# Designing a nanobody against a response regulatory domain

The target is a response regulatory domain-containing protein from unclassified Bacteroidota.

Target sequence: MDSMINIVLIDQHTTYRESLKTVLEQIDGFHVVQDSSDGNWANAIADIPIHLMIIDGSMGKEECTRMIKHAITKWKSIKTLILAMYREELEYDYGKAEVMLKSSVKREFEEKIKKMMTAQKDCLSH

Starting nanobody, numbered straight along the chain rather than by an antibody scheme: QVQLVESGGGLVQAGGSLRLSCAASGITSDILLMAWYRQDPGKQRALVARILGLGFTIYDDSVKGRFTISRDNAKNTVHLQMNSLKPEDTAVYYCNALFAGVRDEYWGQGTQVTVSS

Computed backbone of the complex, before any changes:
């Protein structure tokens, strides 16, 4: 039985953010509950379970880390994917968050998300 | 300085095909997205097709099945294959791009596509 995966998308660039939202919603079972240009995203979604947060890495390591910590306080099992602007950011330690290049190819993106959400389904089943 | 140069426009009979190309120069970073927009006289530019650096494509409903956007990553070039052209496809077509590390989107100068009945 497929369950809906609720996504929060945070990216400062409106055209990119709207485009990514559009393509994510074409994936079966995916729903972008909220997209935002900054970290002020929680007001409209406080009582909805969120499973995946996708964050634009250009917001900076400290800001991304702060958003991850905040999200975990509300959704303990939330998975986070950082879309990095530059390859050196792939080496940043975001703890359990995953990082990949924003310029990566579709297959790599799909495989990353599948791996992350498979692990979450296993956790929730227990 | 980043420049986007379109080519491939022109006059074609209805039912025909054109291939638009857009080459980016002056850029050393990865493509985040590239797109084709059209503009009719007196109207705002409207999205025709977009390709993200992640490889996903988005098409306006009016062109699905007729137009194909594709990217040649080695040359920072995007193409729009326009098949089964209709007079309603007549417009100025603009290339649009966003690159890693660049805040603003870039636009080409536009290329005229005219489809005669």
């Amino acid at each position: 039985m497929d369950s809906m995966i609720n996504i929060v998308l945070i990216d400062q660039h409106t055209t990119y953010r709207e485009s990514l939202k559009t393509v994510l919603e074409q994936i079966d079972g995916f729903h972008v509950v909220q997209d935002s240009s900054d970290g002020n995203w929680a007001n409209a979604i406080a009582d909805i379970p969120i499973h995946l947060m996708i964050i634009d890495g250009s917001m900076g390591k400290e800001e991304c880390t702060r958003m991850i910590k905040h999200a975990i306080t509300k959704w303990k099992s939330i998975k986070t994917l950082i879309l990095a602007m530059y390859r050196e950011e792939l080496e940043y330690d975001y703890g359990k968050a995953e990082v990949m290049l924003k310029s990566s190819v579709k297959r790599e993106f799909e495989e990353k998300i599948k791996k992350m959400m498979t692990a979450q389904k296993d956790c929730l089943s227990h | 300085q980043v420049q986007l140069v379109e080519s491939g426009g022109g006059l074609v009979q209805a039912g025909g095909s054109l291939r638009l190309s857009c080459a980016a120069s002056g850029i050393t970073s990865d493509i985040l997205l590239m797109a084709w927009y059209r503009q009719d006289p007196g109207k705002q530019r409207a999205l025709v097709a977009r390709i993200l650096g992640l490889g996903f494509t988005i098409y306006d409903d009016s062109v699905k099945g007729r137009f194909t956007i594709s990217r040649d990553n080695a040359k920072n070039t995007v193409h729009l294959q326009m098949n089964s052209l209709k007079p309603e496809d007549t417009a100025v077509y603009y290339c649009n791009a966003l690159f890693a590390g660049v805040r603003d989107e870039y636009w080409g100068q536009g290329t005229q596509v005219t489809v005669s009945s």

Structures and outcomes alike were computed by a model that scores predicted interfaces; nothing here was measured.

## Trial 1: D30I, I58V, G101N

Three binder loops changed at once. In CDR1, D30 hydrogen-bonded to the target's S103. In CDR2, I58 packed against S19, T22 and V23 on a target helix. In CDR3, G101 lightly touched M85 and Y86.

The edited design was expected to be a much weaker binder, so the start remained the running best. I30 turned to M85 and Y86, V58 kept only a faint contact with V23, and N101 had no lasting contact. One likely factor is that valine, being smaller than isoleucine, filled less of the space beside the helix, but the three edits cannot be separated.

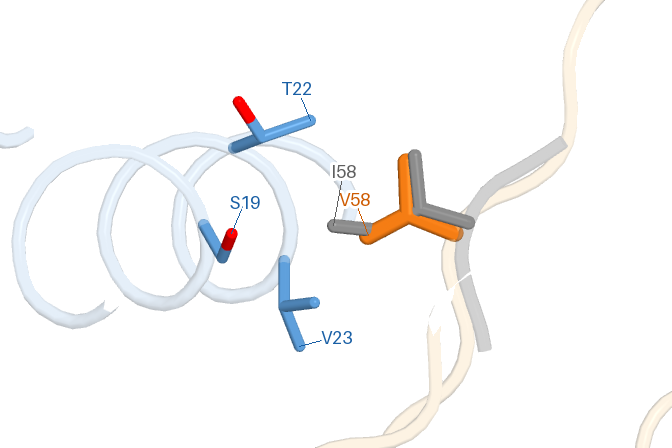
Close-up of I58V with target residues S19, T22 and V23; the old side chain is gray, the new one orange and the target blue. The close-ups each come from a single predicted structure, whose polar contacts are dashed; only those that persist from model to model count as bonds in the text.

## Trial 2: D30F, L32F, E105D

D30 again gave up its place beside S103. Its CDR1 neighbor L32 packed on Y16, M85 and K102, while E105 in CDR3 packed on H13 and T15 and hydrogen-bonded to T15.

The predicted effect was negative, and the running best stood. F30 packed on K102 and S103, and F32 added H13 to its neighbors, but D105 only grazed T15. Aspartate carries the same charge on a shorter side chain, which may explain that lost reach. How much each edit mattered is unknown.

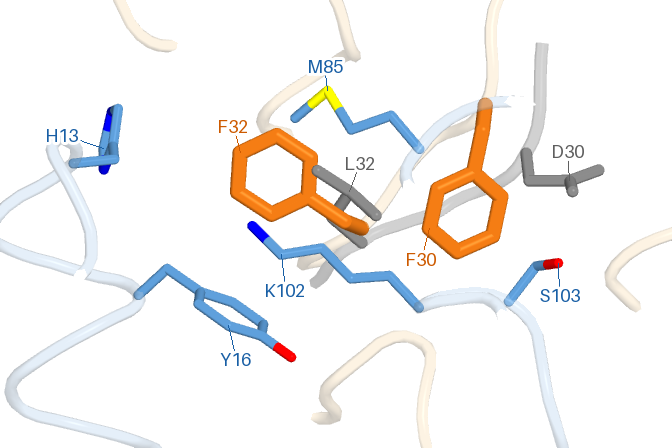
Close-up of D30F and L32F, with target residues H13, Y16, M85, K102 and S103.

## Trial 3: I31L

I31, in CDR1, sat at the edge of the interface, with only a slight contact to S103. The edit swapped it for another greasy side chain of the same size.

The modelled interaction was essentially unchanged, and the running best was kept. L31 touched S103 as lightly as I31 had. A near-equal swap at a position with so little contact would plausibly matter little.

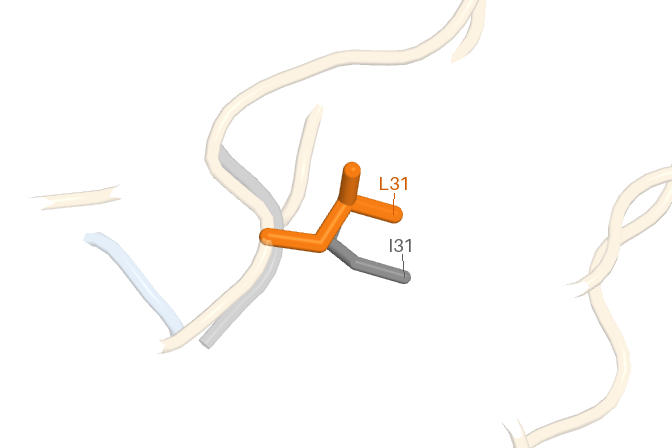
Close-up of I31L, where no target residue is close enough to be drawn.

## Trial 4: A100L

A100, in CDR3, packed its small side chain on M85, in a target loop. The edit put a larger, still greasy side chain there.

This design was expected to be a stronger binder and became the running best. L100 packed on M85, L101 and S103. Elsewhere, D30 formed a salt bridge with R87, and G101 paired backbone to backbone with M85, though L33 lost its packing on T15 and R103 its backbone hydrogen bond to H13. The likely reason for the gain is size: leucine could cover greasy surface that alanine left open.

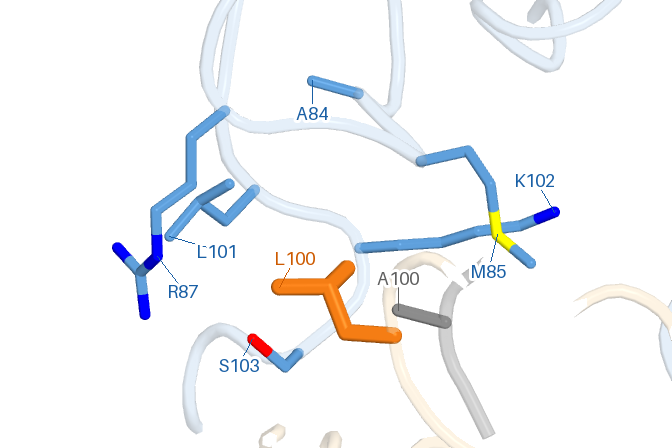
Close-up of A100L, with target residues A84, M85, R87, L101, K102 and S103 drawn.

## Trial 5: L54V, I58H, G101N

In CDR2, L54 packed on S104 and F109 and paired through its backbone with K106, while I58 lay against S19, T22 and V23. G101, in CDR3, held its backbone pairing with M85.

The modelled interaction got much weaker, leaving the running best in place. The model did not settle on a trustworthy arrangement, so there are no new contacts to interpret. Histidine is more polar than isoleucine and may have suited the greasy side of V23 poorly, but any of the three edits could have done the harm.

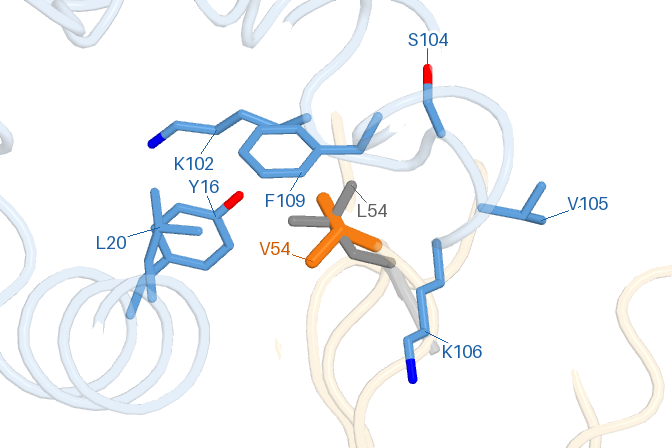
Close-up of L54V, showing target residues Y16, L20, K102, S104, V105, K106 and F109.

## Trial 6: I31L, G53L, F56E

I31L returned, now with two CDR2 edits. G53 made light contact with S103, S104 and V105. F56 packed on V23, I27, K106 and F109.

A much weaker binder was expected, and the running best did not change. Again the predicted placement was too uncertain to read contacts from. I31L had been neutral alone, which points toward the other two edits without separating them. A charged glutamate probably fits badly among V23, I27 and F109, even with K106 nearby.

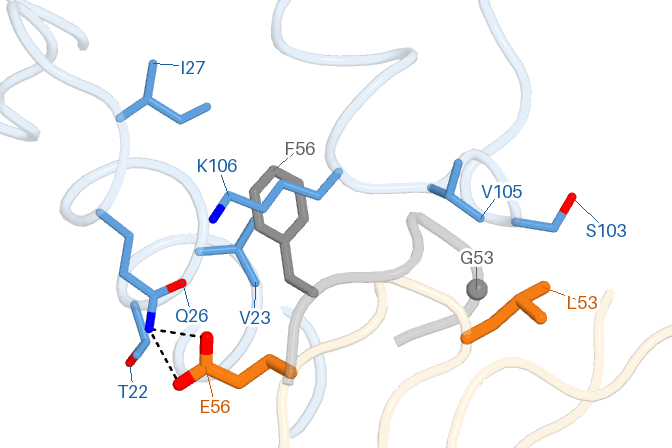
Close-up of G53L and F56E, with target residues T22, V23, Q26, I27, S103, V105 and K106.

## Trial 7: L32I, L98M, R103E

L32, in CDR1, packed on Y16, M85, K102 and S103. In CDR3, L98 packed on H13, and R103 had loose contacts with Q12, H13 and Y86.

The predicted effect was positive, and all three edits were carried forward. I32 and M98 kept the contacts of the residues they replaced, while E103 hydrogen-bonded to H13 and Y86. L33 regained its packing on T15, and L100 reached R87, although D30 lost its hydrogen bond to S103. The new bonds at E103 are the clearest local change and may have helped, but the credit belongs to the set.

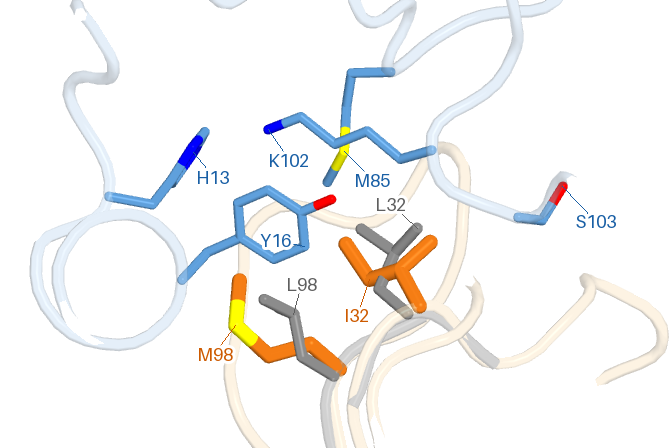
Close-up of L32I and L98M, with target residues H13, Y16, M85, K102 and S103 drawn.

## Trial 8: V102D

V102, in CDR3, brushed against M85. The edit replaced a greasy side chain with a negatively charged one.

The prediction barely moved, and the running best stayed. D102 touched M85 just as lightly, while E103 gained packing on H13. With so little contact before or after, the side chain's character probably counted for little here.

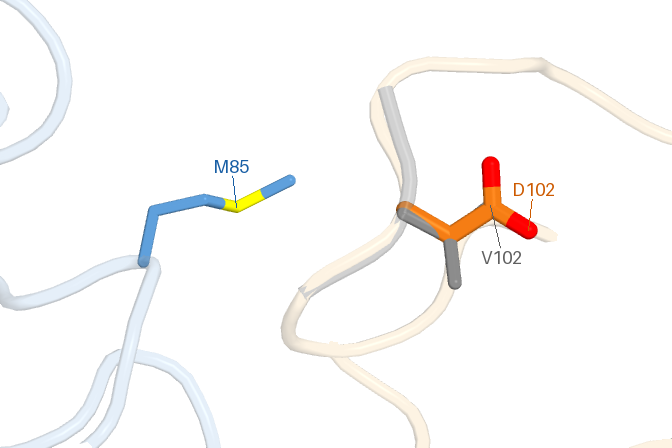
Close-up of V102D, with target residue M85.

## Trial 9: I32V, L33I, L54I

All three edits exchanged one greasy residue for another. I32 packed on Y16, M85, K102 and S103; L33, also in CDR1, packed on T15 and Y16; and L54 packed on S104 and F109 while its backbone paired with S104 and K106.

The design was expected to be a weaker binder and was not adopted. V32 kept Y16 and K102 but lost M85 and S103. I33 held its contacts, and I54 kept its backbone pairing but packed only on F109. Valine's smaller size may account for the loss at 32, though the edits were not tested apart.

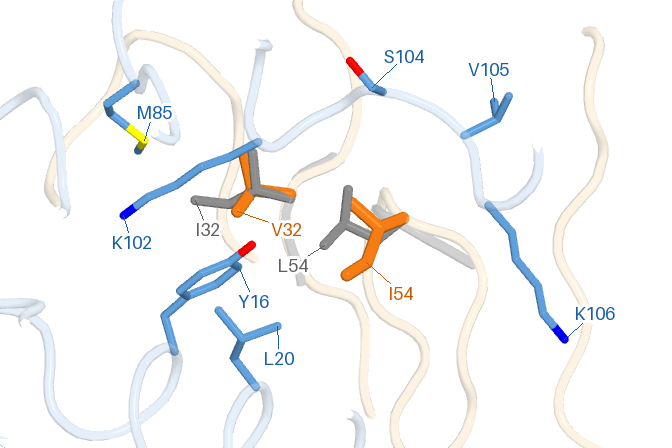
Close-up of I32V and L54I, showing target residues Y16, L20, M85, K102, S104, V105 and K106.

## Trial 10: I32A, L54D, T57V

I32 and L54 were edited again, with the same starting contacts as in the last trial. T57, in CDR2, lightly touched V23 and Q26.

The modelled interaction became much weaker, and the running best held. No reliable placement emerged, so the new contacts are unknown. Alanine is small and aspartate is charged, and both are likely poor stand-ins for greasy residues that packed on the target. The share owed to each edit stays open.

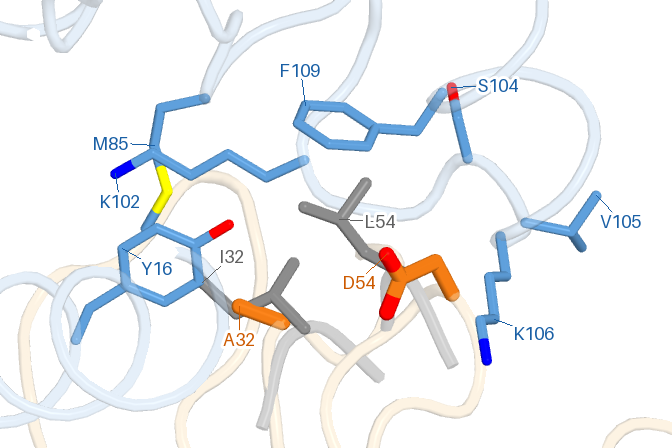
Close-up of I32A and L54D, the variant laid onto the earlier design's pose, with target residues Y16, M85, K102, S104, V105, K106 and F109.

## Trial 11: L54F

Here L54 changed alone, from a greasy side chain to a larger, aromatic one. L54 packed on S104 and F109, with backbone pairing to S104 and K106.

The prediction came out level, so L54 stayed in the running best. F54 packed on L20, L83, M100, K102, S104 and F109, but the backbone pairing with S104 was lost. Wider packing may have been offset by that loss.

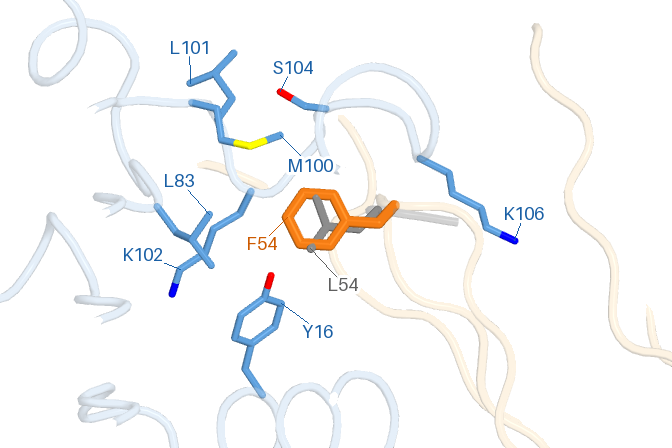
Close-up of L54F, with target residues Y16, L83, M100, L101, K102, S104 and K106.

## Trial 12: G53S

G53, in CDR2, lightly touched K102, S103, S104 and V105. Serine added a small polar side chain.

No real change was predicted, and the running best kept G53. S53 packed on S103, but I32 lost its packing on S103, L33 on T15 and L52 on Y16. The gain and the losses may have roughly cancelled.

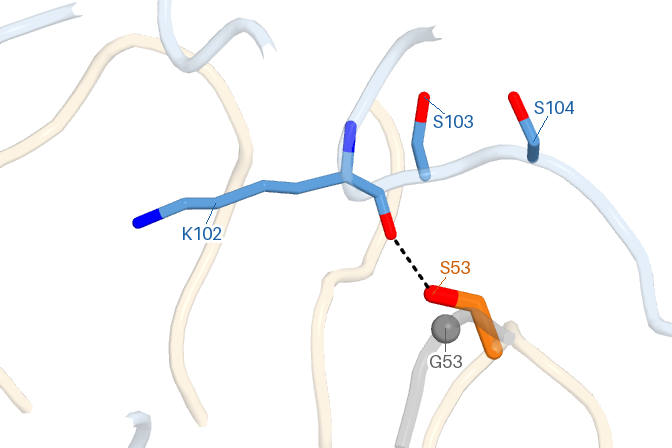
Close-up of G53S, with target residues K102, S103 and S104 drawn.

## Trial 13: M98H

M98, in CDR3, packed on H13 of the target. The edit set a histidine against that histidine.

The predicted effect was negative, and M98 was retained. H98 still packed on H13 and even hydrogen-bonded to it. However, E103 lost its hydrogen bond to H13 and E105 its bond to T15. One new polar contact probably did not repay two lost ones.

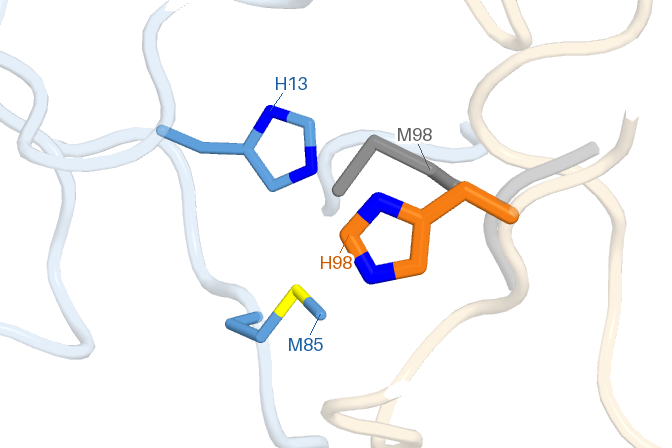
Close-up of M98H, with target residues H13 and M85.

## Trial 14: R50T, G101Y, V102Q

R50, in CDR2, hydrogen-bonded to S19. In CDR3, G101 paired through its backbone with M85, and V102 brushed the same residue.

A weaker binder was expected, and the running best went on unchanged. T50 only grazed S19. Y101 kept the backbone pairing and packed on M85, Y86 and R87, while Q102 touched M85 lightly. D30 lost its salt bridge with R87. The shorter threonine's lost bond is one plausible cause among several.

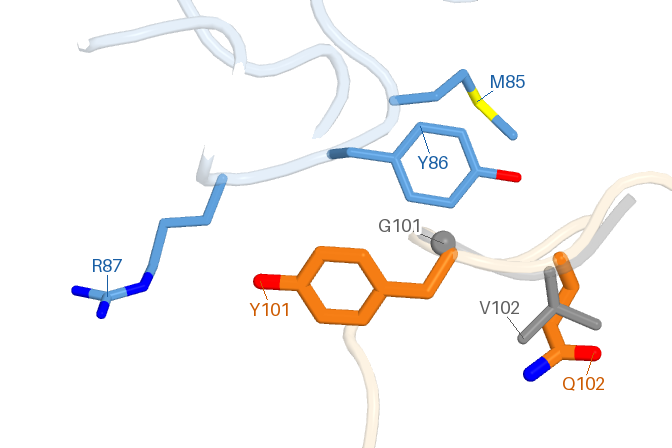
Close-up of G101Y and V102Q, with target residues M85, Y86 and R87.

## Trial 15: L100V

L100, in CDR3, packed on M85, R87, L101 and S103. The edit kept the side chain greasy but made it smaller.

The modelled interaction got much weaker, and L100 was kept. V100 stayed near the same four residues but touched them only lightly, and I32 and L33 lost packing on S103 and T15. Since this edit stood alone, the loss can be traced to it, most likely because valine is too small to fill leucine's place.

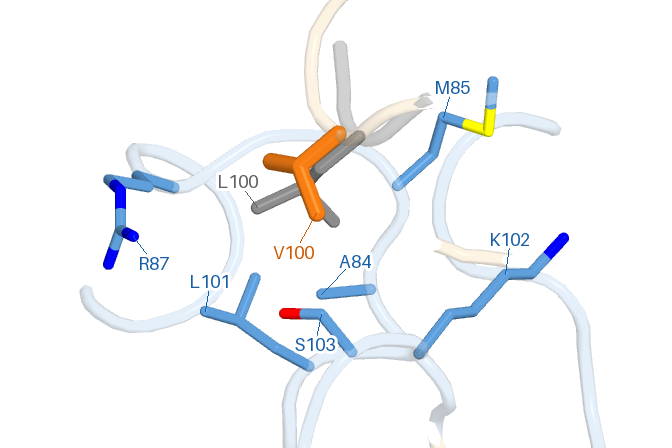
Close-up of L100V, showing target residues A84, M85, R87, L101, K102 and S103.

## Trial 16: L33M, R50H, L100N

L33 packed on T15 and Y16, R50 hydrogen-bonded to S19, and L100 had the same four neighbors as before.

This design was expected to be a much weaker binder and was set aside. M33 and H50 preserved the contacts of the residues they replaced. N100 did not: it kept a hydrogen bond to S103 but no packing. Asparagine's polar side chain is likely a poor match for M85 and L101, though the other edits may have contributed.

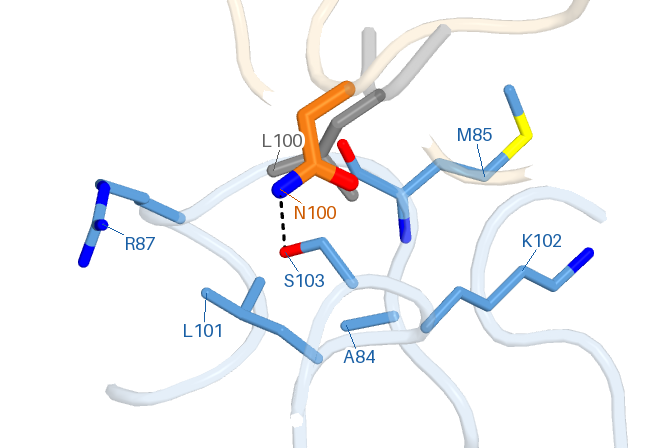
Close-up of L100N, with target residues A84, M85, R87, L101, K102 and S103.

## Trial 17: R50G, F56Y, L100Y

R50 held S19, F56 packed on V23, I27, K106 and F109, and L100 packed as before. Two of the edits introduced tyrosine.

The predicted effect was strongly negative, and the running best remained. G50 had no lasting contact. Y56 lost I27 but packed on and hydrogen-bonded to E110. Y100 packed on M85, Y86, L101 and S103 and hydrogen-bonded to the backbone of R87. D30 lost its salt bridge with R87. With several contacts gained as well as lost, the contacts do not fully explain so large a drop.

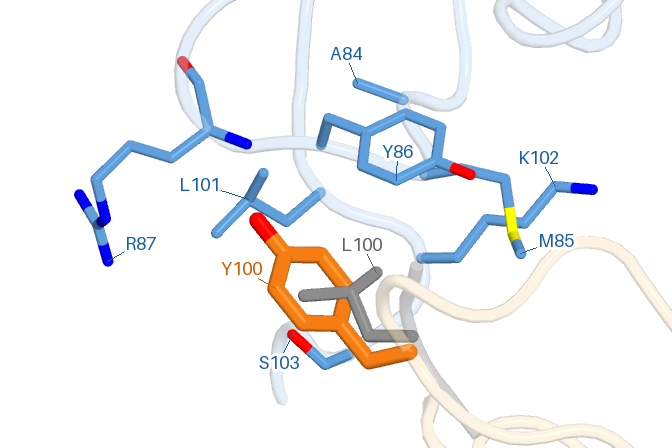
Close-up of L100Y, with target residues A84, M85, Y86, R87, L101, K102 and S103 drawn.

## Trial 18: M34A, G53S, L54F

M34, in CDR1, had no lasting target contact. G53 and L54 carried the same edits that had been tried singly, now together.

The design was expected to be a stronger binder and became the running best. A34 still made no contact. S53 hydrogen-bonded to Y16 and to the backbone of K102, and F54 packed on L83, M100, K102, S104 and F109. D30 lost its salt bridge with R87. G53S and L54F were each neutral alone, so the gain may come from their combination, from M34A, or from all three.

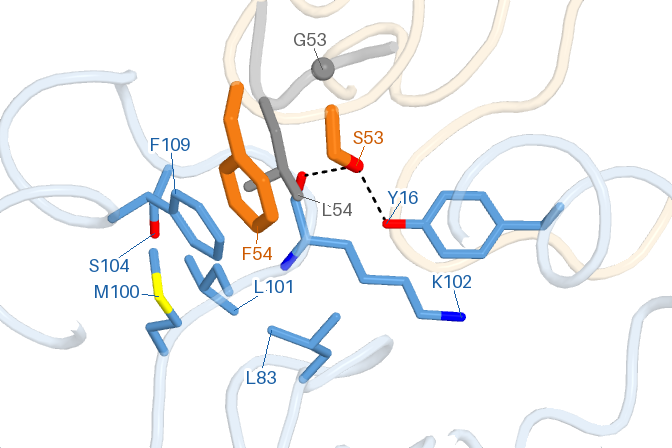
Close-up of G53S and L54F, with target residues Y16, L83, M100, L101, K102, S104 and F109.

## The final design

The last running best is the overall best, predicted to bind much more strongly than the start. It carries L32I, M34A, G53S, L54F, L98M, A100L and R103E.

Final nanobody: QVQLVESGGGLVQAGGSLRLSCAASGITSDIILAAWYRQDPGKQRALVARILSFGFTIYDDSVKGRFTISRDNAKNTVHLQMNSLKPEDTAVYYCNAMFLGVEDEYWGQGTQVTVSS

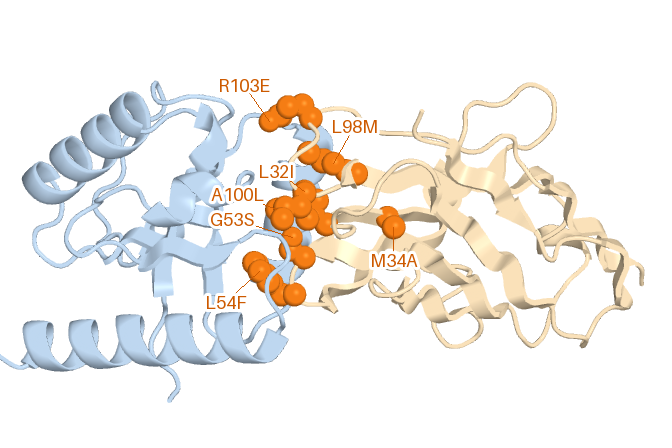
The whole final complex, target pale blue and binder pale orange, with side chains that differ from the start as orange spheres.

## What this target wants from a binder

The predictions favor a greasy core with polar contacts around it. The clearest lesson is at position 100, beside M85, L101 and S103: leucine was favored over alanine and valine in single edits, and asparagine and tyrosine appeared only in much weaker sets.

In CDR2, position 54 favors a large greasy side chain. Leucine and phenylalanine were level alone, while valine, isoleucine and aspartate appeared in weaker sets. Phenylalanine at 56 and isoleucine at 58 sit against V23 and are best kept, though their replacements were never tested alone. At 32, leucine or isoleucine is the safer choice; phenylalanine, valine and alanine all came in weaker sets.

For polar contacts, R50 is worth keeping for S19, and E105 for T15, again on evidence from grouped edits. Glutamate at 103 and serine at 53 belong to stronger sets, but neither has proved itself alone. At 98, methionine is favored over histidine against H13. G101 is best left as glycine, since both replacements came in weaker sets. Positions 31 and 102 tolerated single edits and offer little to gain.

Above all, the predictions advise against shrinking the side chain at 100, and they give reason for caution about putting charge at 54 or 56.